# Designing an antibody Fv against UPF0251 protein MA_4245

The target is UPF0251 protein MA_4245 from Methanosarcina acetivorans.

Target sequence: MKKCRGRPKCPRRVEQTPDITYFKPRGVPLSDLEVVSLTVEELEALRLVDIEGLRQEDAASRVGISRRAFWEDLKSARMKVAIALSKGKAIEIKGGNYIRAESSDINEDADT

Starting Fv, numbered sequentially along each chain: VH: EVQLVESGGGLVQPGGSLRLSCAASGFTFDDPVMNWVRQAPGKGLEWVGQIRGKSSSYTTHYAESVKGRFTISRDDSKNSLYLQMNSLKTEDTAVYYCARHGSVFSPTDYWGQGTTVTVSS VL: DIVMTQTPLSLSVTPGQPASISCKSSQSLLYKGVDDDLNWVLQKPGQSPQRLIYEASDRDSGVPDRFSGSGSGTDFTLKISRVEAEDVGVYYCMQLIPPKTFGQGTKLEIK

All structures and binding effects here are computational predictions, not experimental measurements.

## Design 1: VH Val104→Asn

VH Val104→Asn is predicted to be damaging, so the starting Fv remains the template. In CDR-H3, valine rests against target Pro25 and Gly88, whereas the asparagine design cannot be placed reliably on the target. A polar amide probably suits this nonpolar surface poorly.

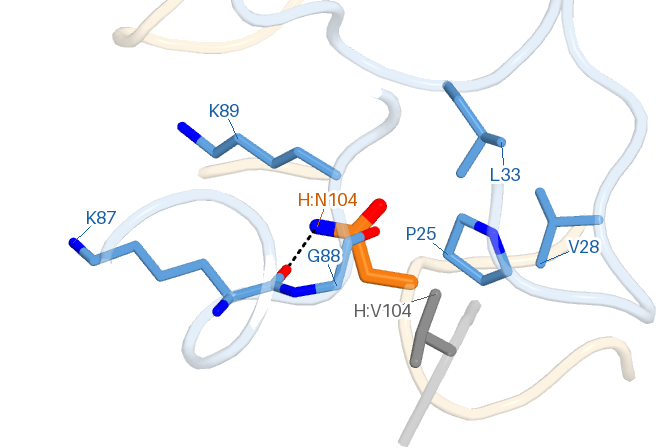
VH Val104→Asn, with the old side chain gray, the new one orange, and target residues including Pro25, Val28 and Gly88 blue. Dashes in these pictures mark polar contacts in a single prediction; a bond that most other predictions lack is treated as absent in the text.

## Design 2: VH Arg52→Gly

VH Arg52→Gly is predicted to be neutral and is not kept. This CDR-H2 arginine lies against target Asp32 and hydrogen-bonds to the target backbone at Ser31, Asp32 and Leu33. The glycine design has no dependable binding geometry, so contacts cannot explain why the loss is tolerated.

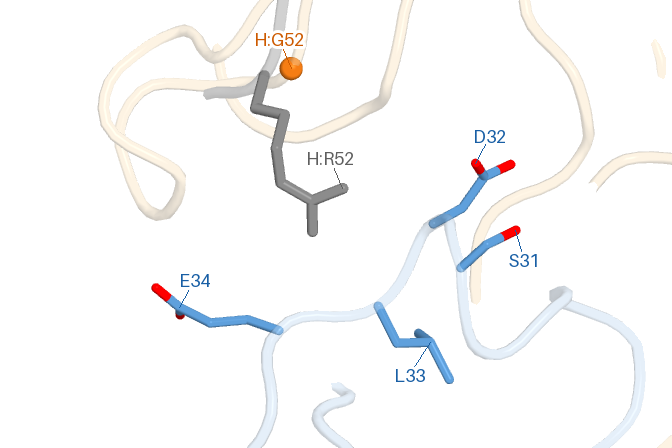
VH Arg52→Gly beside target Ser31, Asp32, Leu33 and Glu34.

## Design 3: VH Phe105→Ser and VL Asp58→Leu

With VH Phe105→Ser and VL Asp58→Leu, predicted binding is weaker, and the template stands. The CDR-H3 phenylalanine covers target Ser86, Lys87 and Gly88, while the CDR-L2 aspartate forms a salt bridge with target Arg26. The mutant's placement is uncertain. Lost packing or lost charge pairing could be responsible, but this design cannot separate them.

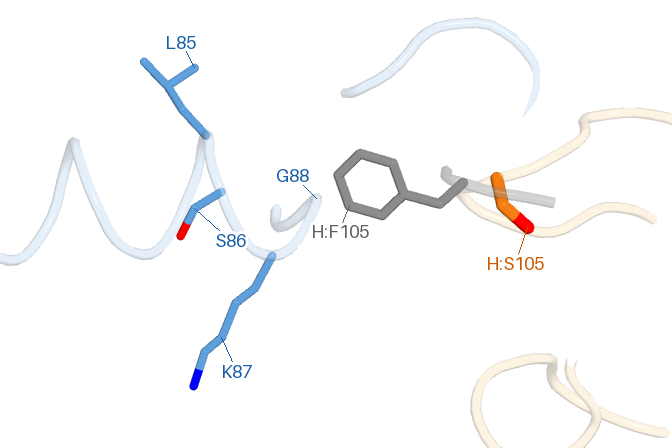
VH Phe105→Ser near target Leu85, Ser86, Lys87 and Gly88.

## Design 4: VH Gly102→Glu

VH Gly102→Glu leaves predicted binding about the same and is not adopted. Glycine in CDR-H3 only grazes target Val28, while glutamate reaches across target Val28, Pro29 and Asp32. The added packing may be offset by bringing a negative charge close to that aspartate.

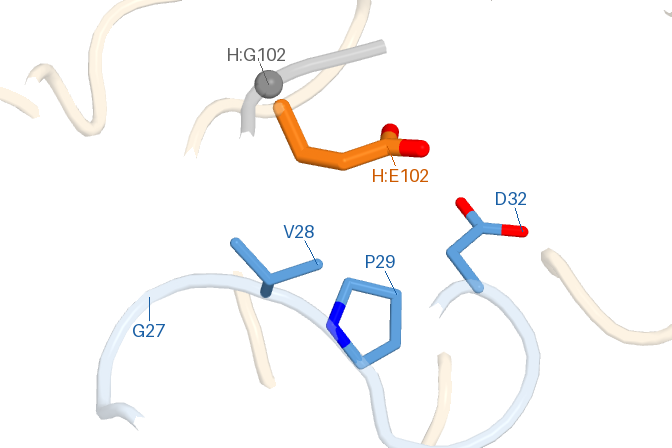
VH Gly102→Glu with target Gly27, Val28, Pro29 and Asp32.

## Design 5: VL Leu96→Thr

VL Leu96→Thr is predicted to be tolerated, without displacing the template. Both CDR-L3 residues hydrogen-bond through their backbone to target Ser31. Threonine adds a hydrogen bond to that serine but gives up leucine's packing against target Pro29, plausibly an even trade.

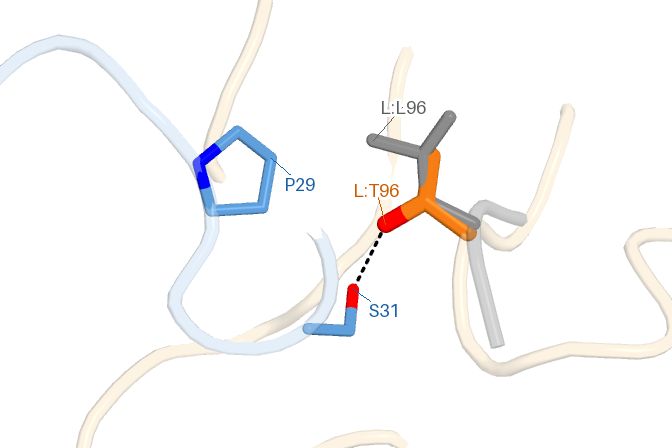
VL Leu96→Thr next to target Pro29 and Ser31.

## Design 6: VH Arg52→Thr

VH Arg52→Thr is predicted to be deleterious and is dropped. It removes the side chain that bonds to the target backbone from Ser31 to Leu33, and no reliable complex emerges. Glycine also removes it without a predicted penalty, so losing arginine is not a sufficient explanation.

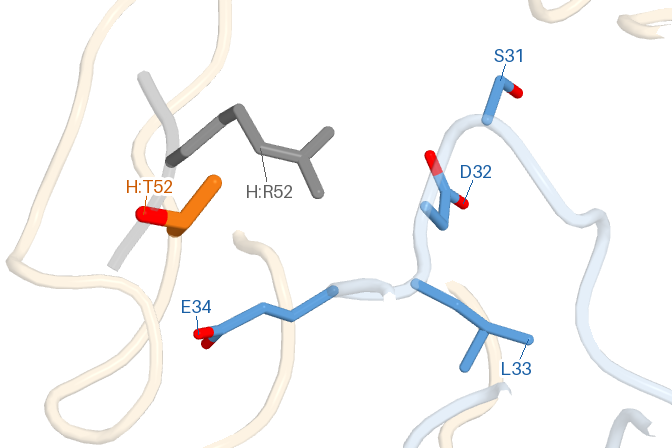
VH Arg52→Thr beside the target stretch from Ser31 to Glu34.

## Design 7: VH Val104→Pro

VH Val104→Pro is predicted to be advantageous, and this design becomes the template. Proline retains valine's contacts with target Pro25 and Gly88 and also meets target Val28 and Leu33. Its compact ring may fit this nonpolar patch more fully, or its restricted backbone may steady CDR-H3 in this sequence context.

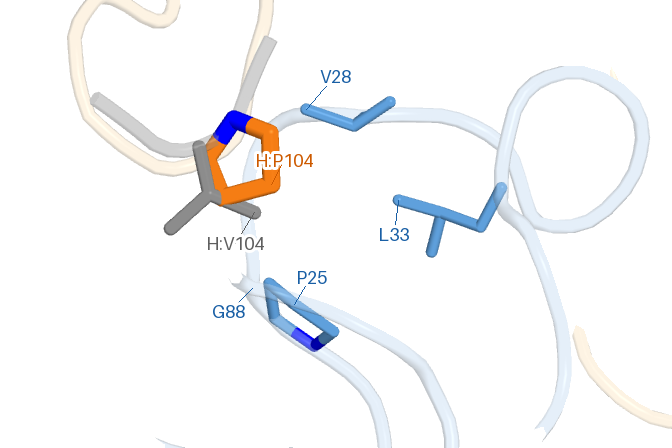
VH Val104→Pro among target Pro25, Val28, Leu33 and Gly88.

## Design 8: VH Phe105→Asn and VL Val34→Ile

Together, VH Phe105→Asn and VL Val34→Ile are predicted to be neutral, and neither is kept. Phenylalanine's packing along target Ser86 to Gly88 shrinks to a marginal contact with Ser86. In CDR-L1, isoleucine sits against target Tyr22 and Leu30 as valine does. Nearby VL residues gain packing while VH Pro104 loses some, and these shifts may cancel.

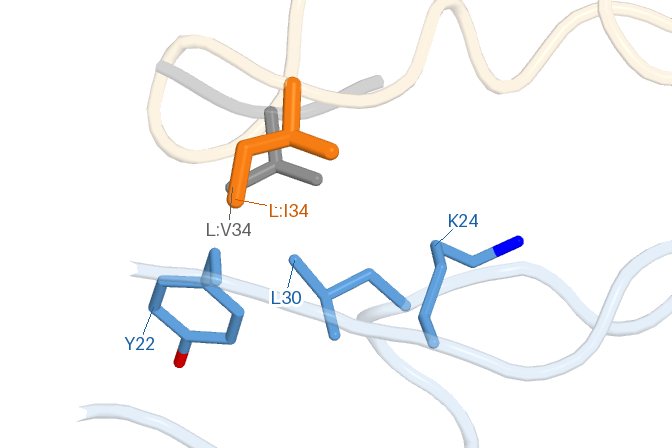
VL Val34→Ile with target Tyr22, Lys24 and Leu30.

## Design 9: VH Gly53→Ile

Predicted binding is little changed by VH Gly53→Ile, so the template stays. Glycine in CDR-H2 has no consistent partner, whereas isoleucine leans on target Glu34. Neighbouring VH Arg52 gains a salt bridge to that glutamate but loses its contacts with target Asp32, suggesting that interactions are merely redistributed.

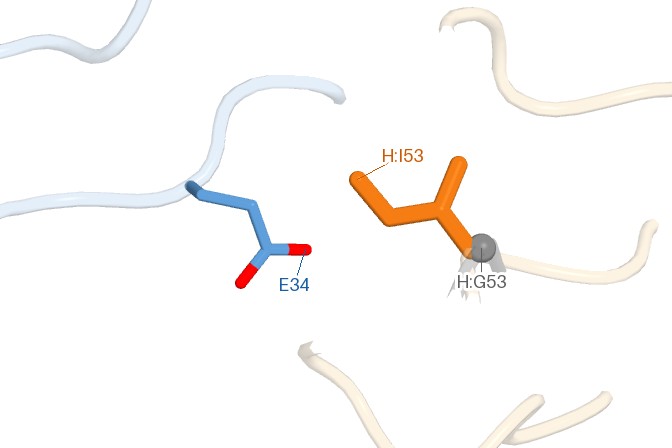
VH Gly53→Ile beside target Glu34.

## Design 10: VL Tyr54→Ser

VL Tyr54→Ser is predicted to be tolerated but is not carried forward. The framework tyrosine lies against target Gly27, which the smaller serine scarcely reaches. New contacts elsewhere, including a hydrogen bond from VL Arg51 to that glycine's backbone, may compensate.

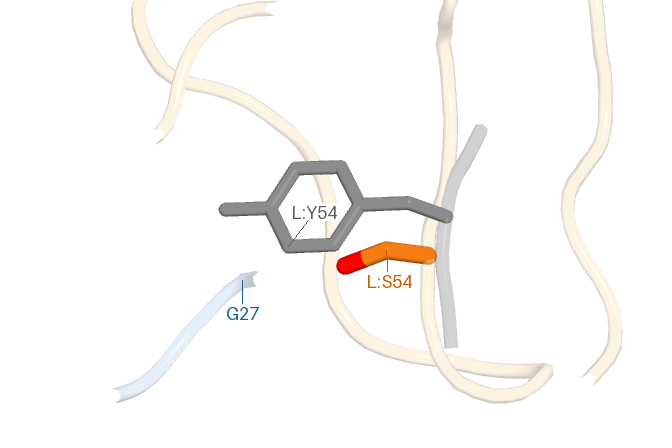
VL Tyr54→Ser near target Gly27.

## Design 11: VL Val34→Ile

On its own, VL Val34→Ile is predicted to be neutral, and the template keeps valine. Either side chain contacts target Tyr22 and Leu30. Both are branched and hydrophobic, and isoleucine's extra carbon appears to add little on this patch.

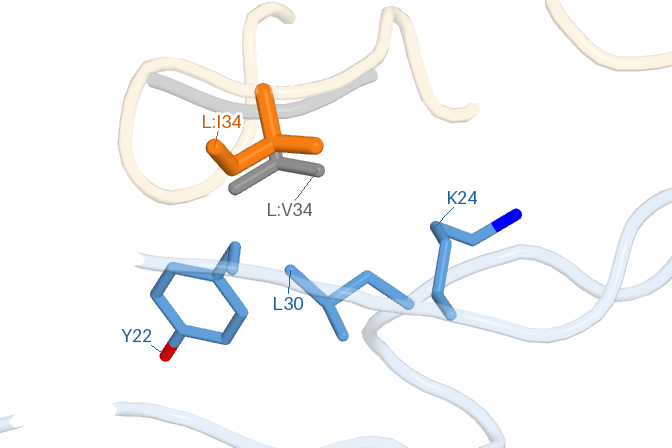
VL Val34→Ile alongside target Tyr22, Lys24 and Leu30.

## Design 12: VH Phe105→Leu

VH Phe105→Leu gives similar predicted binding and is set aside. Unlike the ring against target Ser86, Lys87 and Gly88, leucine makes no persistent contact. With design 8, this suggests that the aromatic packing is dispensable. The penalty in design 3 may instead reflect serine specifically, the VL mutation, or their combination.

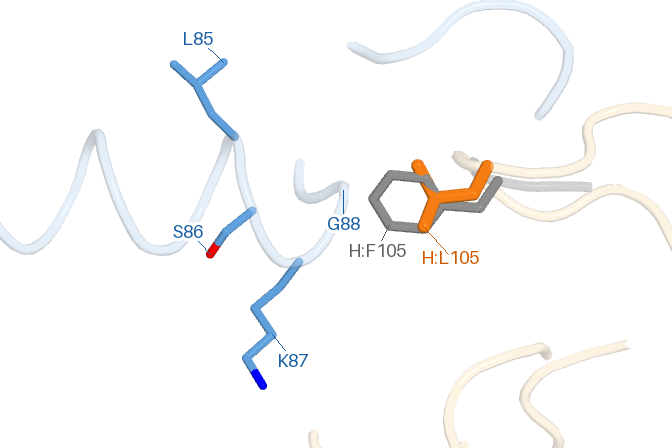
VH Phe105→Leu beside the target stretch from Leu85 to Gly88.

## Design 13: VH His101→Phe

With VH His101→Phe, predicted binding is slightly stronger, and the mutation joins the template. The CDR-H3 histidine only brushes target Asp32, and phenylalanine has no regular target partner. The salt bridge from VL Asp58 to target Arg26 also disappears, so the contacts do not explain this small gain.

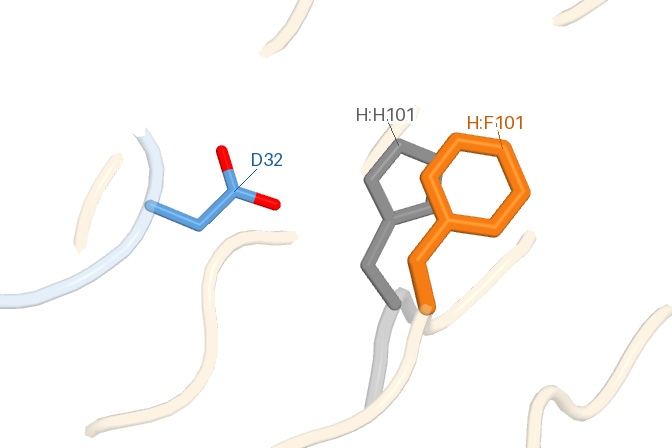
VH His101→Phe near target Asp32.

## Design 14: VH Pro107→Glu and VL Asp37→Ser

The pair VH Pro107→Glu and VL Asp37→Ser is predicted to be beneficial, and both enter the template. In CDR-H3, proline skims target Arg26 and Gly27, while glutamate holds no lasting contact. In CDR-L1, aspartate contacts target Pro29 and hydrogen-bonds to target Ser31, while serine retains only a faint touch on Pro29.

Elsewhere, VH Arg52 exchanges a hydrogen bond to the target Asp32 backbone for a salt bridge with target Glu34, and VL Tyr54 gains packing against target Arg26. The benefit may be indirect, and neither mutation can be credited alone.

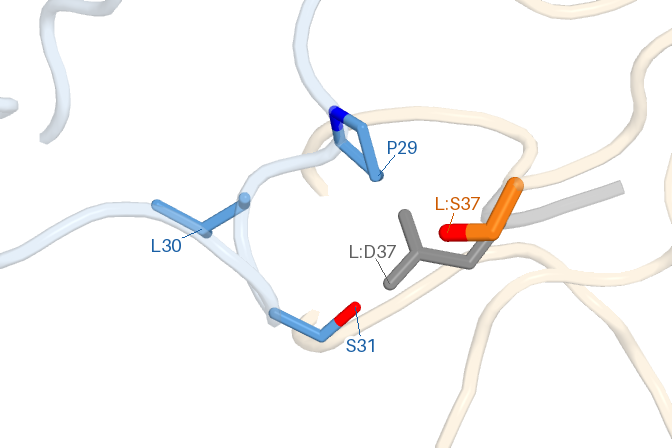
VL Asp37→Ser with target Pro29, Leu30 and Ser31.

## Design 15: VH Pro104→Thr

VH Pro104→Thr is predicted to be neutral, so proline stays. Threonine preserves the contacts with target Pro25, Val28 and Gly88, perhaps because, unlike asparagine, it has a valine-like shape. VH Glu107 now pairs with target Arg26 and VH Ser55 hydrogen-bonds to target Lys89, without a net predicted gain.

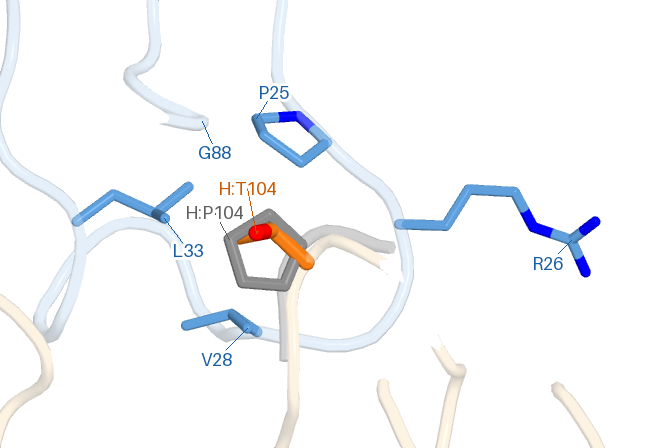
VH Pro104→Thr among target Pro25, Val28, Leu33 and Gly88.

## Design 16: VH Pro104→Val and VL Tyr31→Phe

Combining VH Pro104→Val with VL Tyr31→Phe leaves predicted binding essentially unchanged, and the template holds. Valine matches proline's contacts with target Pro25, Val28 and Gly88. In CDR-L1, either aromatic ring rests on target Leu30 and Ser31, suggesting that the tyrosine hydroxyl contributes little.

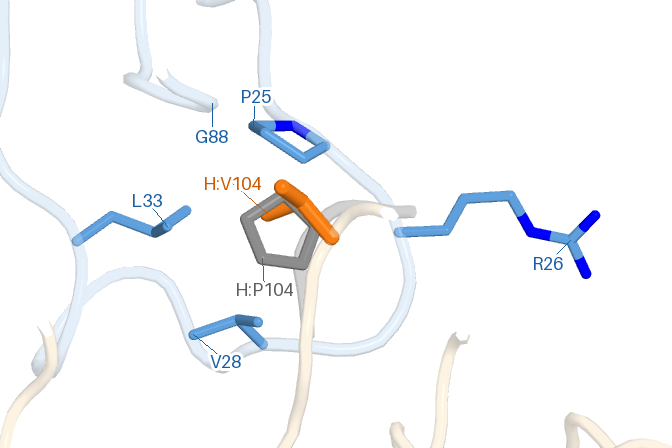
VH Pro104→Val with target Pro25, Val28, Leu33 and Gly88.

## Design 17: VH Pro104→Val

Alone, VH Pro104→Val is predicted to be tolerated, and the template is retained. Valine keeps the contacts with target Pro25 and Gly88 but loses target Val28. Proline's advantage in design 7 therefore seems to depend on the surrounding sequence, which has since changed.

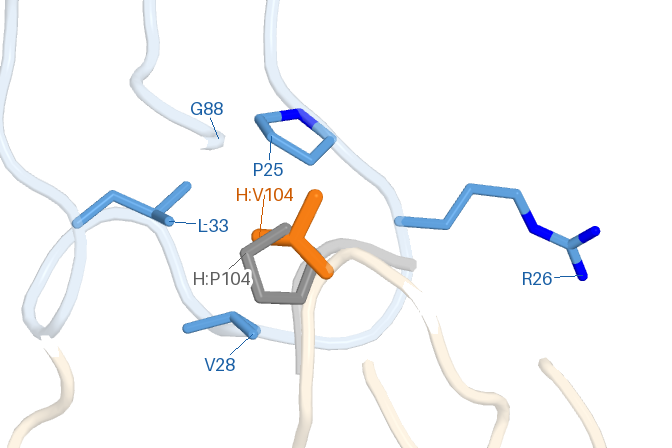
VH Pro104→Val near target Pro25, Arg26, Val28 and Gly88.

## The final design

Design 14 is the best overall, carrying VH His101→Phe, VH Val104→Pro, VH Pro107→Glu and VL Asp37→Ser. Its predicted binding is far stronger than that of the starting Fv, although confidence in the modelled interface is moderate.

Final sequence: VH: EVQLVESGGGLVQPGGSLRLSCAASGFTFDDPVMNWVRQAPGKGLEWVGQIRGKSSSYTTHYAESVKGRFTISRDDSKNSLYLQMNSLKTEDTAVYYCARFGSPFSETDYWGQGTTVTVSS VL: DIVMTQTPLSLSVTPGQPASISCKSSQSLLYKGVDDSLNWVLQKPGQSPQRLIYEASDRDSGVPDRFSGSGSGTDFTLKISRVEAEDVGVYYCMQLIPPKTFGQGTKLEIK

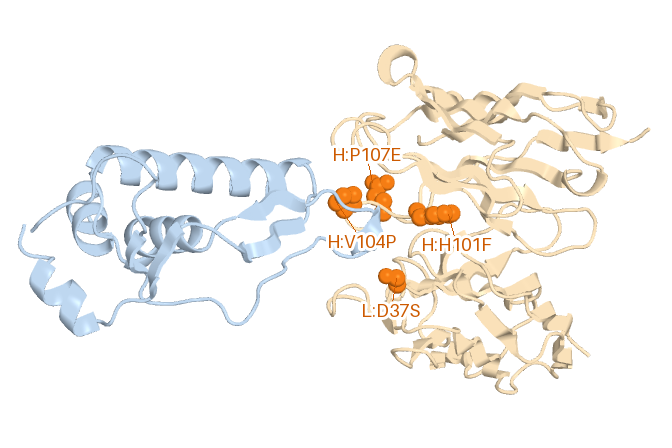
The whole final complex, with the target pale blue, the binder pale orange, and side chains that differ from the start as orange spheres.

## What this target wants from a binder

The predictions favor a compact side chain at VH 104, facing target Pro25, Val28 and Gly88. Proline helps initially, while valine and threonine do about as well in the final background. Nearby, the models accept either tyrosine or phenylalanine at VL 31 against target Leu30 and Ser31, and valine or isoleucine at VL 34 against target Tyr22 and Leu30.

Complementary charges surround this packing in the final model. VL Asp35 and Glu55 pair with target Lys24, VL Asp58 again with target Arg26, and VL Lys100 with target Asp32. VH Arg52 pairs with target Glu34 and bonds to the adjacent backbone. Most of these pairings are not tested individually. The predictions also favor VH Glu107 together with VL Ser37, and slightly favor VH Phe101, although none makes a firm target contact.

The substitutions to avoid, by the same predictions, are asparagine at VH 104, threonine at VH 52, and serine at VH 105 combined with leucine at VL 58. Simply adding contact, as glutamate at VH 102 and isoleucine at VH 53 do, brings no predicted benefit.